A minibinder against ribulose-phosphate 3-epimerase

The starting design is a 66-residue minibinder that lays its third and fourth helices, and the loop between them, against a mostly helical face of ribulose-phosphate 3-epimerase from Spirochaetales. All structures here, and all verdicts on whether binding rises, falls or holds, are computed rather than measured.

Target sequence: MWFSKSSRNQAGDDIFSKIAPSIFACDFTDILNSIKKAEISGCKYLHLDIMDGHFVPNISFGPKISSEILDKTILLGDVHLMIENPLFFLDMFNHKNVQFITVHFESFVEEEKKLIDIIDKIHSLGKKAGVSIKPATDIKILIHYLELFDLVLVMTVEPGFSGQKMIEPALDKIDKLQDIRRSKSYSYMIEADGGINFENARSLIKRGADLLVMGSAFFK

Starting design: SIREEIAEVLEEFESDGLVEELKGHKPLRILYNRMRSKLENGEPLPERFAKIAIKLFRRFRREVRQ

Structure prediction before any mutation:
């Protein structure tokens, strides 16, 4: 029987349970060690950035690689679909460890019936439904849909690019989402992605973020 | 069952004349049509989706019932 600080209590440093490392930022030539780092740190999620070169000007990886990564860990999948036709691909992201599937609201402007169809489909897969907004997207377009989602992802950088500094005006959306959630008794989680590091993470949590996507700052 | 609960909620909503009030609330109007379609056509109804819909319709009913 072993006695150690790691086996008793992680009191006082629980920030990692609120960090979802973005696997896209890891060293893909040594991906198992990157996964192990996230597990040992105490993370609950891996953030899976799915980019198709059309919705954003970058290509990342797809369902096969996502499933193989999730097969190698106890961590839950936090799938972020930055793709033009997310409804077509939903069935491919149904790995048992996937908990969230997030789509961008900008894909459904003037097609809100399709957005509700996607929420219905995500739930039929046994997953939680997320929505994301780009830095330039005003939170007002989302307000009437907030209660339909389990998670709202605030992008604090433009999606599809790496190494960006946080876009500070986008942080006001976190404040607004926290205020709305409290005043209306809504239950969505607030996620933030872009320019997050260990120096600013606790400030974002204080503003109301429940989950923080961290890329290169986590894996360095 | 969750299917029976959503059906009862929608019947109360309809009998109170609240369907017309949805014209000013596009997301809830779309959700109402989706739920009604699922019930009438025997489509699968995920429990979490149904619980969200029930909560939304009950809240709306309380807010406009006056």
């Amino acid at each position: 029987m072993w006695f150690s600080k790691s086996s008793r209590n992680q009191a006082g440093d629980d920030i990692f349970s609120k960090i979802a490392p973005s696997i896209f930022a890891c060293d893909f030539t040594d991906i198992l060690n990157s996964i192990k780092k996230a597990e040992i740190s105490g993370c609950k999620y891996l953030h899976l950035d799915i980019m198709d070169g059309h919705f954003v000007p970058n290509i990342s990886f797809g369902p096969k690689i996502s499933s193989e990564i999730l097969d190698k860990t106890i961590l839950l999948g936090d799938v972020h679909l930055m793709i033009e036709n997310p409804l077509f691909f939903l069935d491919m992201f149904n790995h048992k460890n996937v908990q969230f599937i997030t789509v961008h609201f900008e894909s459904f402007v003037e097609e809100e019936k399709k957005l509700i169809d996607i929420i219905d489909k995500i739930h039929s897969l046994g997953k939680k439904a997320g929505v994301s907004i780009k830095p330039a997207t005003d939170i007002k377009i989302l307000i009437h849909y907030l209660e339909l989602f389990d998670l709202v992802l605030v992008m604090t950088v433009e999606p599809g690019f790496s190494g960006q500094k946080m876009i500070e005006p986008a942080l006001d959306k976190i404040d607004k989402l926290q205020d709305i959630r409290r005043s209306k008794s809504y239950s969505y989680m607030i996620e933030a992605d872009g320019g997050i590091n260990f120096e600013n993470a606790r400030s974002l949590i204080k503003r109301g973020a429940d989950l923080l996507v961290m890329g290169s700052a986590f894996f360095k | 069952s969750i299917r029976e609960e959503i059906a009862e909620v929608l019947e109360e909503f309809e009998s109170d004349g609240l369907v017309e009030e949805l014209k000013g609330h596009k997301p809830l109007r779309i959700l109402y049509n989706r739920m009604r379609s699922k019930l009438e056509n025997g489509e699968p109804l995920p429990e979490r989706f149904a619980k969200i819909a029930i909560k939304l319709f009950r809240r709306f009913r309380r807010e406009v019932r006056q």

The binder's Ile30, Phe49 and Ile52 rest on the target's hydrophobic Ile116, Ile119 and Leu148, respectively. Around them, binder lysines and arginines pair with the target's acidic Glu112, Asp117, Asp120, Glu147 and Asp150. Each mutant is made from the current lead, the best binder design so far.

The first mutant changes phenylalanine 49, which lies against the target's Ile119, Asp120 and His123, to methionine. With Met49 in place, the binder is predicted to fall far short of the starting design. No reliable binding pose emerges, which suggests that a flexible chain cannot stand in for the broad, rigid ring.

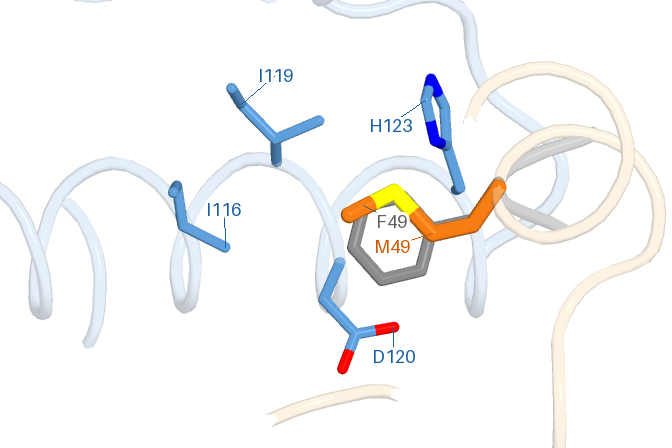
Phenylalanine 49 to methionine, with the old side chain gray, the new one orange, and the target's Ile116, Ile119, Asp120 and His123 blue. Throughout, dashed lines are the polar contacts of just the one model drawn; the discussion ignores those that don't recur across predictions.

Mutating lysine 55 to threonine replaces a residue that only grazes the target's Glu147 and Ser185. As a result, predicted affinity is lost. Thr55 makes no lasting contact. The lysine's charge may have helped near Glu147, or the beta-branched threonine may suit the helix less well.

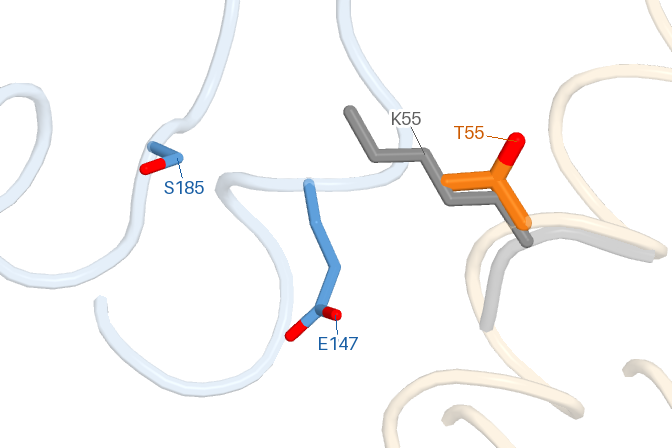
Lysine 55 to threonine, with the target's Glu147 and Ser185.

Proline 27 to valine alters a third-helix residue that sits on the target's His144 and Tyr145. Once it is made, the binder is expected to grip more tightly, and this mutant becomes the current lead. Val27 meets the target's Tyr145 and Leu148. The binder's Leu31 and Phe49 gain contact with target Ile116, though its Leu56 leaves Leu148. Replacing the rigid proline may let the helix settle better on the hydrophobic patch.

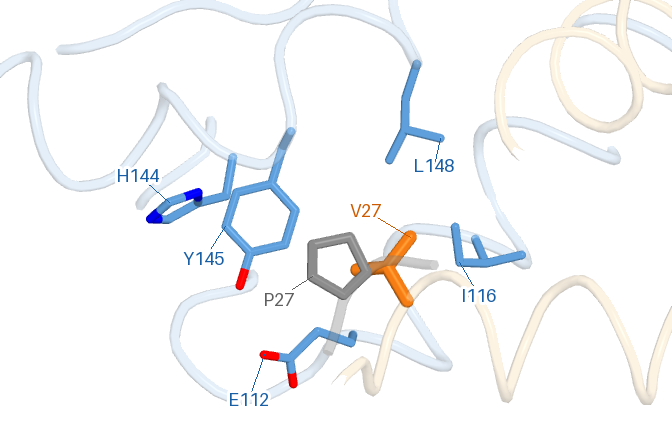
Proline 27 to valine, with the target's Ile116, His144, Tyr145 and Leu148.

Leucine 56 to phenylalanine enlarges a side chain that now touches the target's Glu147. Engineered into the current lead, the mutation loosens predicted binding. Phe56 reaches the target's Leu148 as well as Glu147, so the contacts alone do not explain the loss.

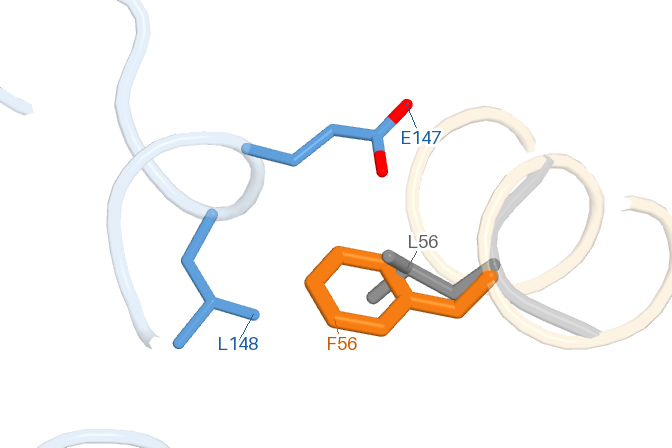
Leucine 56 to phenylalanine, with the target's Glu147 and Leu148.

The next mutant combines arginine 34 to histidine, proline 46 to alanine and lysine 51 to arginine. Arg34 lies on the target's Ile116 and forms salt bridges with Asp117 and Asp120, Pro46 in the loop touches the target's His123 and Ser124, and Lys51 has no regular partner. Computed binding is better than that of the current lead, and all three are carried forward. His34 stays on Ile116 and hydrogen-bonds to both aspartates, Ala46 keeps the proline's contacts, and Arg51 remains free. The compact histidine may fit the acidic pair better, but some hydrophobic contacts gained with Val27 disappear, and no one mutation can be credited.

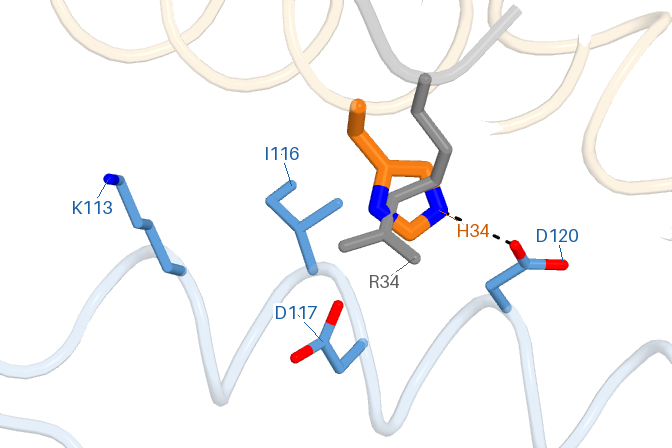
Arginine 34 to histidine, with the target's Ile116, Asp117 and Asp120.

Lysine 26 to arginine changes the residue that forms a salt bridge with the target's Glu112. With Arg26 in place, the modelled binder appears to match the current lead, which is kept. The same bridge forms, so either positive side chain seems to serve.

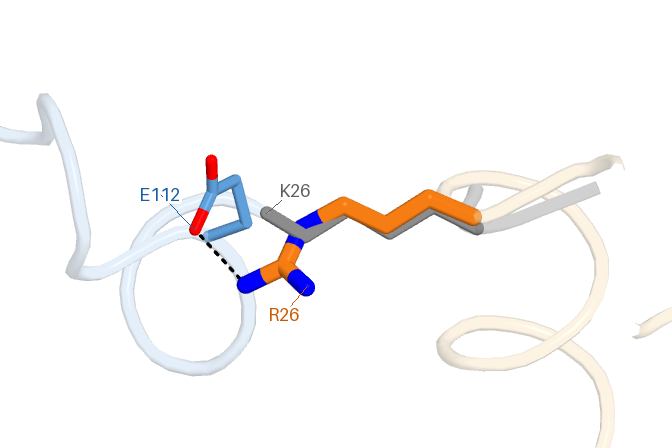
Lysine 26 to arginine, with the target's Glu112.

Arginine 48 to asparagine shortens a residue that leans on the target's His123 and pairs with Asp150, but also lies against the target's like-charged Lys128. Predicted affinity is neither gained nor lost as a result, and Arg48 stays. Asn48 touches only His123. Losing the attraction and the repulsion together may roughly cancel out.

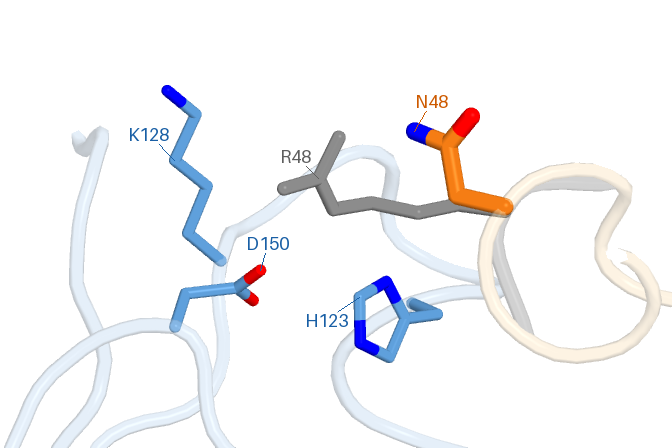
Arginine 48 to asparagine, with the target's His123, Lys128 and Asp150.

Lysine 26 to isoleucine, arginine 48 to methionine and arginine 59 to glutamine together replace the partners of the target's Glu112, Asp150 and Glu147. Once these are made, the binder is expected to grip far more loosely than the current lead. Ile26 hardly reaches Glu112, Met48 rests on the target's His123 and Gly126, and Gln59 has no stable contact. Since position 48 gave up its salt bridge harmlessly before, the bridges lost at 26 and 59 are likelier causes.

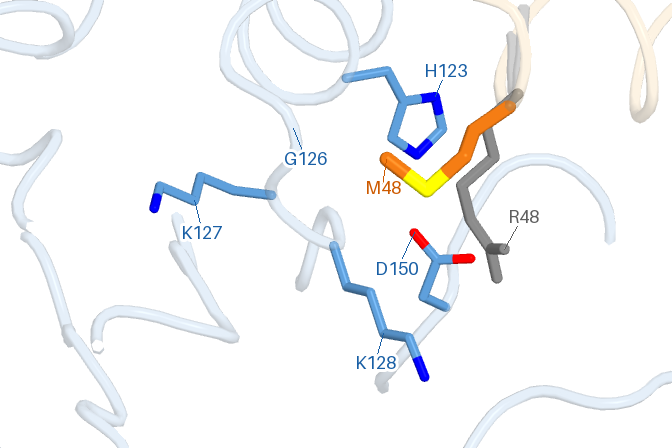
Arginine 48 to methionine, with the target's His123, Gly126, Lys128 and Asp150.

Isoleucine 52 to asparagine puts a polar group where the fourth helix meets the target's Leu148. Built into the current lead, the mutation tightens predicted binding and is carried forward. Asn52 still touches Leu148 and now hydrogen-bonds to its backbone. The binder's Leu31 settles on target Ile116 and Leu148, and its Phe49 gains a backbone hydrogen bond with target His123. The amide probably suits this spot because it finds a polar partner beside the hydrophobic surface.

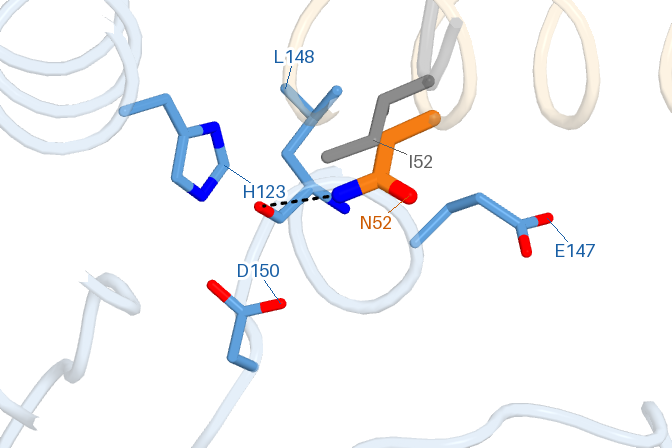
Isoleucine 52 to asparagine, with the target's His123, Glu147, Leu148 and Asp150.

Isoleucine 30 to valine, lysine 38 to tyrosine and arginine 48 to asparagine come next. Ile30 touches the target's Lys113 and Ile116, while Lys38 and Arg48 pair with its Asp120 and Asp150. Predicted binding is far worse than that of the current lead, and the mutant cannot be placed with confidence. Asn48 alone was tolerated earlier, which points to reduced packing at 30, the lost charge at 38, or both.

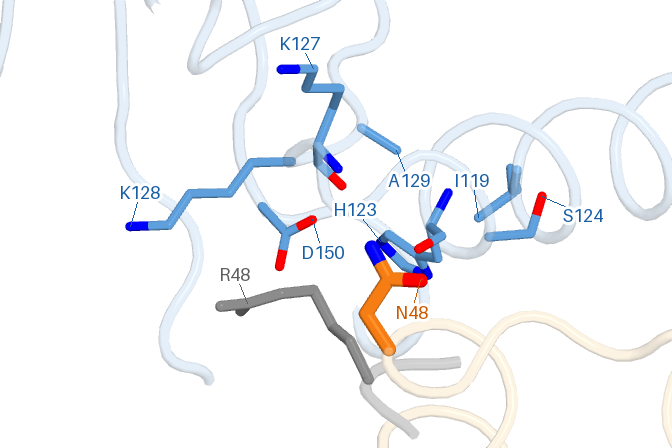
Arginine 48 to asparagine, overlaid on the earlier design's pose, with the target's His123, Lys128 and Asp150.

Arginine 48 to histidine revisits the residue beside the target's His123, Lys128 and Asp150. With His48 in place, the binder is predicted to equal the current lead, which stands. The ring touches His123 and hydrogen-bonds to Asp150, perhaps offsetting the hydrogen bonds that the binder's Phe49 and Asn52 lose.

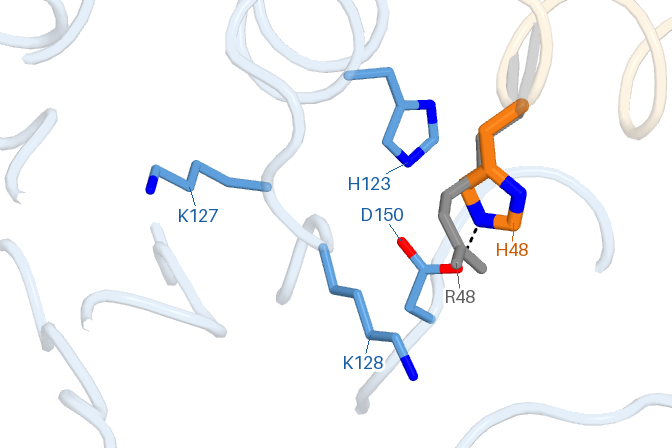
Arginine 48 to histidine, with the target's His123, Lys128 and Asp150.

Another mutant joins leucine 31 to lysine, histidine 34 to phenylalanine and phenylalanine 49 to leucine. Leu31 covers the target's Ile116 and Leu148, His34 bonds to its Asp117 and Asp120, and Phe49 lies on its Ile119, Asp120 and His123. As a result of these mutations, much predicted affinity is lost, and no dependable pose is found. A charge on the hydrophobic patch, missing hydrogen bonds and the loss of the ring at 49 could each contribute.

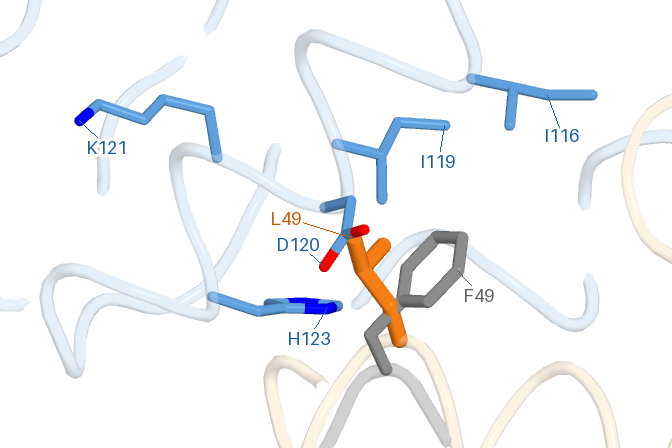
Phenylalanine 49 to leucine, overlaid on the earlier design's pose, with the target's Ile119, Asp120 and His123.

Valine 27 to tyrosine enlarges the residue now resting on the target's His144 and Tyr145. Once it is made, the binder is expected to hold the target more loosely than the current lead does. Tyr27 keeps both contacts, but the binder's Leu31 comes off target Leu148, so the ring may shift the neighboring packing.

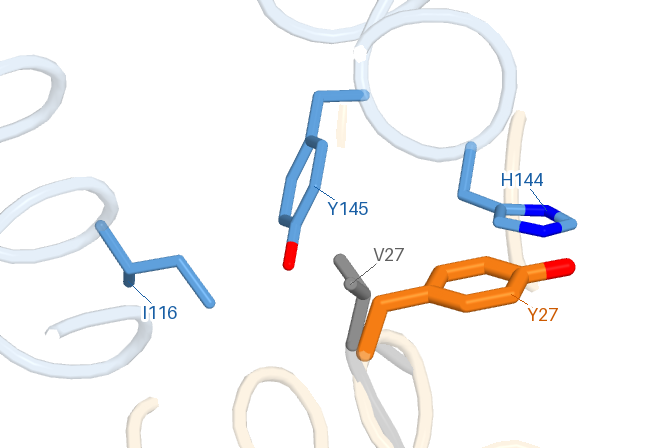
Valine 27 to tyrosine, with the target's Ile116, His144 and Tyr145.

Valine 27 to alanine is then combined with arginine 48 to tyrosine and alanine 53 to asparagine. Val27 touches the target's His144 and Tyr145, Arg48 pairs with its Asp150, and Ala53 just brushes its Leu148. Introduced into the current lead, the mutations greatly loosen modelled binding. Ala27 keeps only Tyr145, Tyr48 hydrogen-bonds to Asp150, and Asn53 finds no steady partner. The binder's Phe49 and Asn52 lose their hydrogen bonds, but that was tolerated with His48, so the changes at 27 and 53 seem likelier causes.

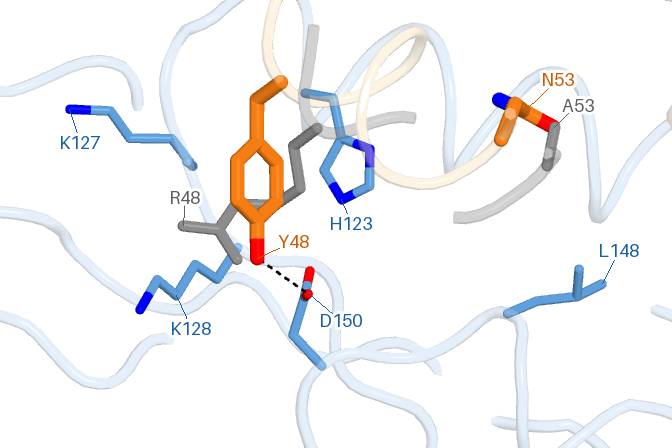
Arginine 48 to tyrosine and alanine 53 to asparagine, with the target's His123, Leu148 and Asp150.

Alanine 46 to arginine, phenylalanine 49 to leucine and lysine 55 to arginine are made together. Ala46 sits on the target's His123 and Ser124, Phe49 on its Ile119, Asp120 and His123, and Lys55 now on its Glu147. Computed binding is far worse than that of the current lead, with no convincing pose. This fits a need for Phe49, although either arginine may share the blame.

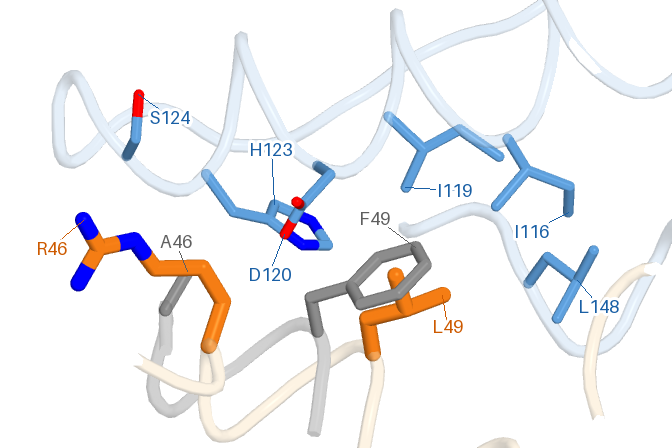
Phenylalanine 49 to leucine and alanine 46 to arginine, with the target's Ile119, Asp120, His123 and Ser124.

Arginine 48 to lysine exchanges one positive residue for another beside the target's His123, Lys128 and Asp150. With Lys48 in place, the binder appears level with the current lead in predicted binding, and Arg48 is retained. Lys48 keeps the His123 contact and the Asp150 salt bridge, consistent with a permissive position.

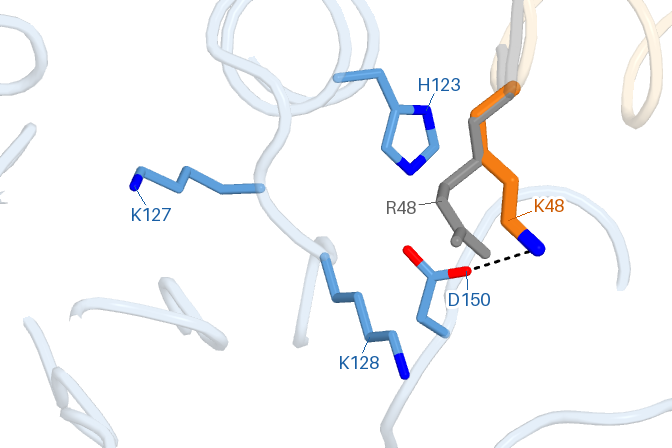
Arginine 48 to lysine, with the target's His123, Lys128 and Asp150.

Arginine 48 to glutamine comes with alanine 53 to lysine and glutamate 63 to arginine. Arg48 and Glu63 pair with the target's Asp150 and Lys184, and Ala53 skims its Leu148. As a result of the three mutations, predicted affinity drops steeply. Gln48 touches only target His123, Lys53 hydrogen-bonds to the Leu148 backbone, and Arg63 makes no sustained contact. The binder's Lys38 also loses its bridge to target Asp120. Charge reversal at 63 or crowding at 53 may be responsible.

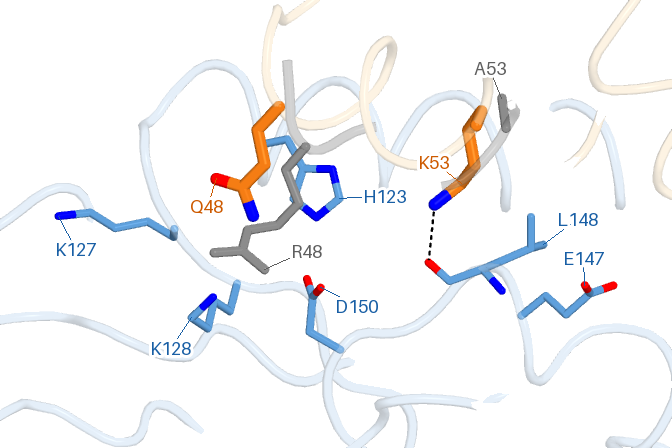
Arginine 48 to glutamine and alanine 53 to lysine, with the target's His123, Leu148 and Asp150.

The best design overall carries Val27, His34, Ala46, Arg51 and Asn52. It is predicted to bind far better than the starting design, and its interface is modelled with confidence.

Final design: SIREEIAEVLEEFESDGLVEELKGHKVLRILYNHMRSKLENGEPLAERFARNAIKLFRRFRREVRQ

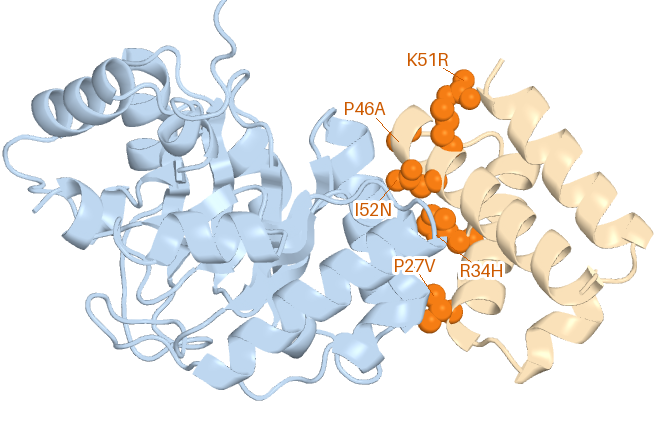
The final complex, with the target pale blue, the binder pale orange and the side chains that differ from the start as orange spheres.

The predictions favor a binder that covers the target's Ile116, Ile119 and Leu148 with Ile30, Leu31 and Phe49, and every mutant lacking that phenylalanine fares far worse. At binder position 27 they prefer valine to proline or tyrosine, and at 52 an asparagine that reaches the backbone of target Leu148. His34 appears to suit the target's Asp117 and Asp120, though its benefit is never isolated.

Around this core, they favor positive binder residues at 26, 38, 55 and 59, facing the target's Glu112, Asp120 and Glu147, and a negative one at 63, facing its Lys184. Much of that evidence comes from combined mutations. Position 48 is flexible, accepting asparagine, histidine or lysine. The predictions argue against bulky rings at 27 and 56, threonine at 55 and, less certainly, larger residues at 53 or a charge at 31.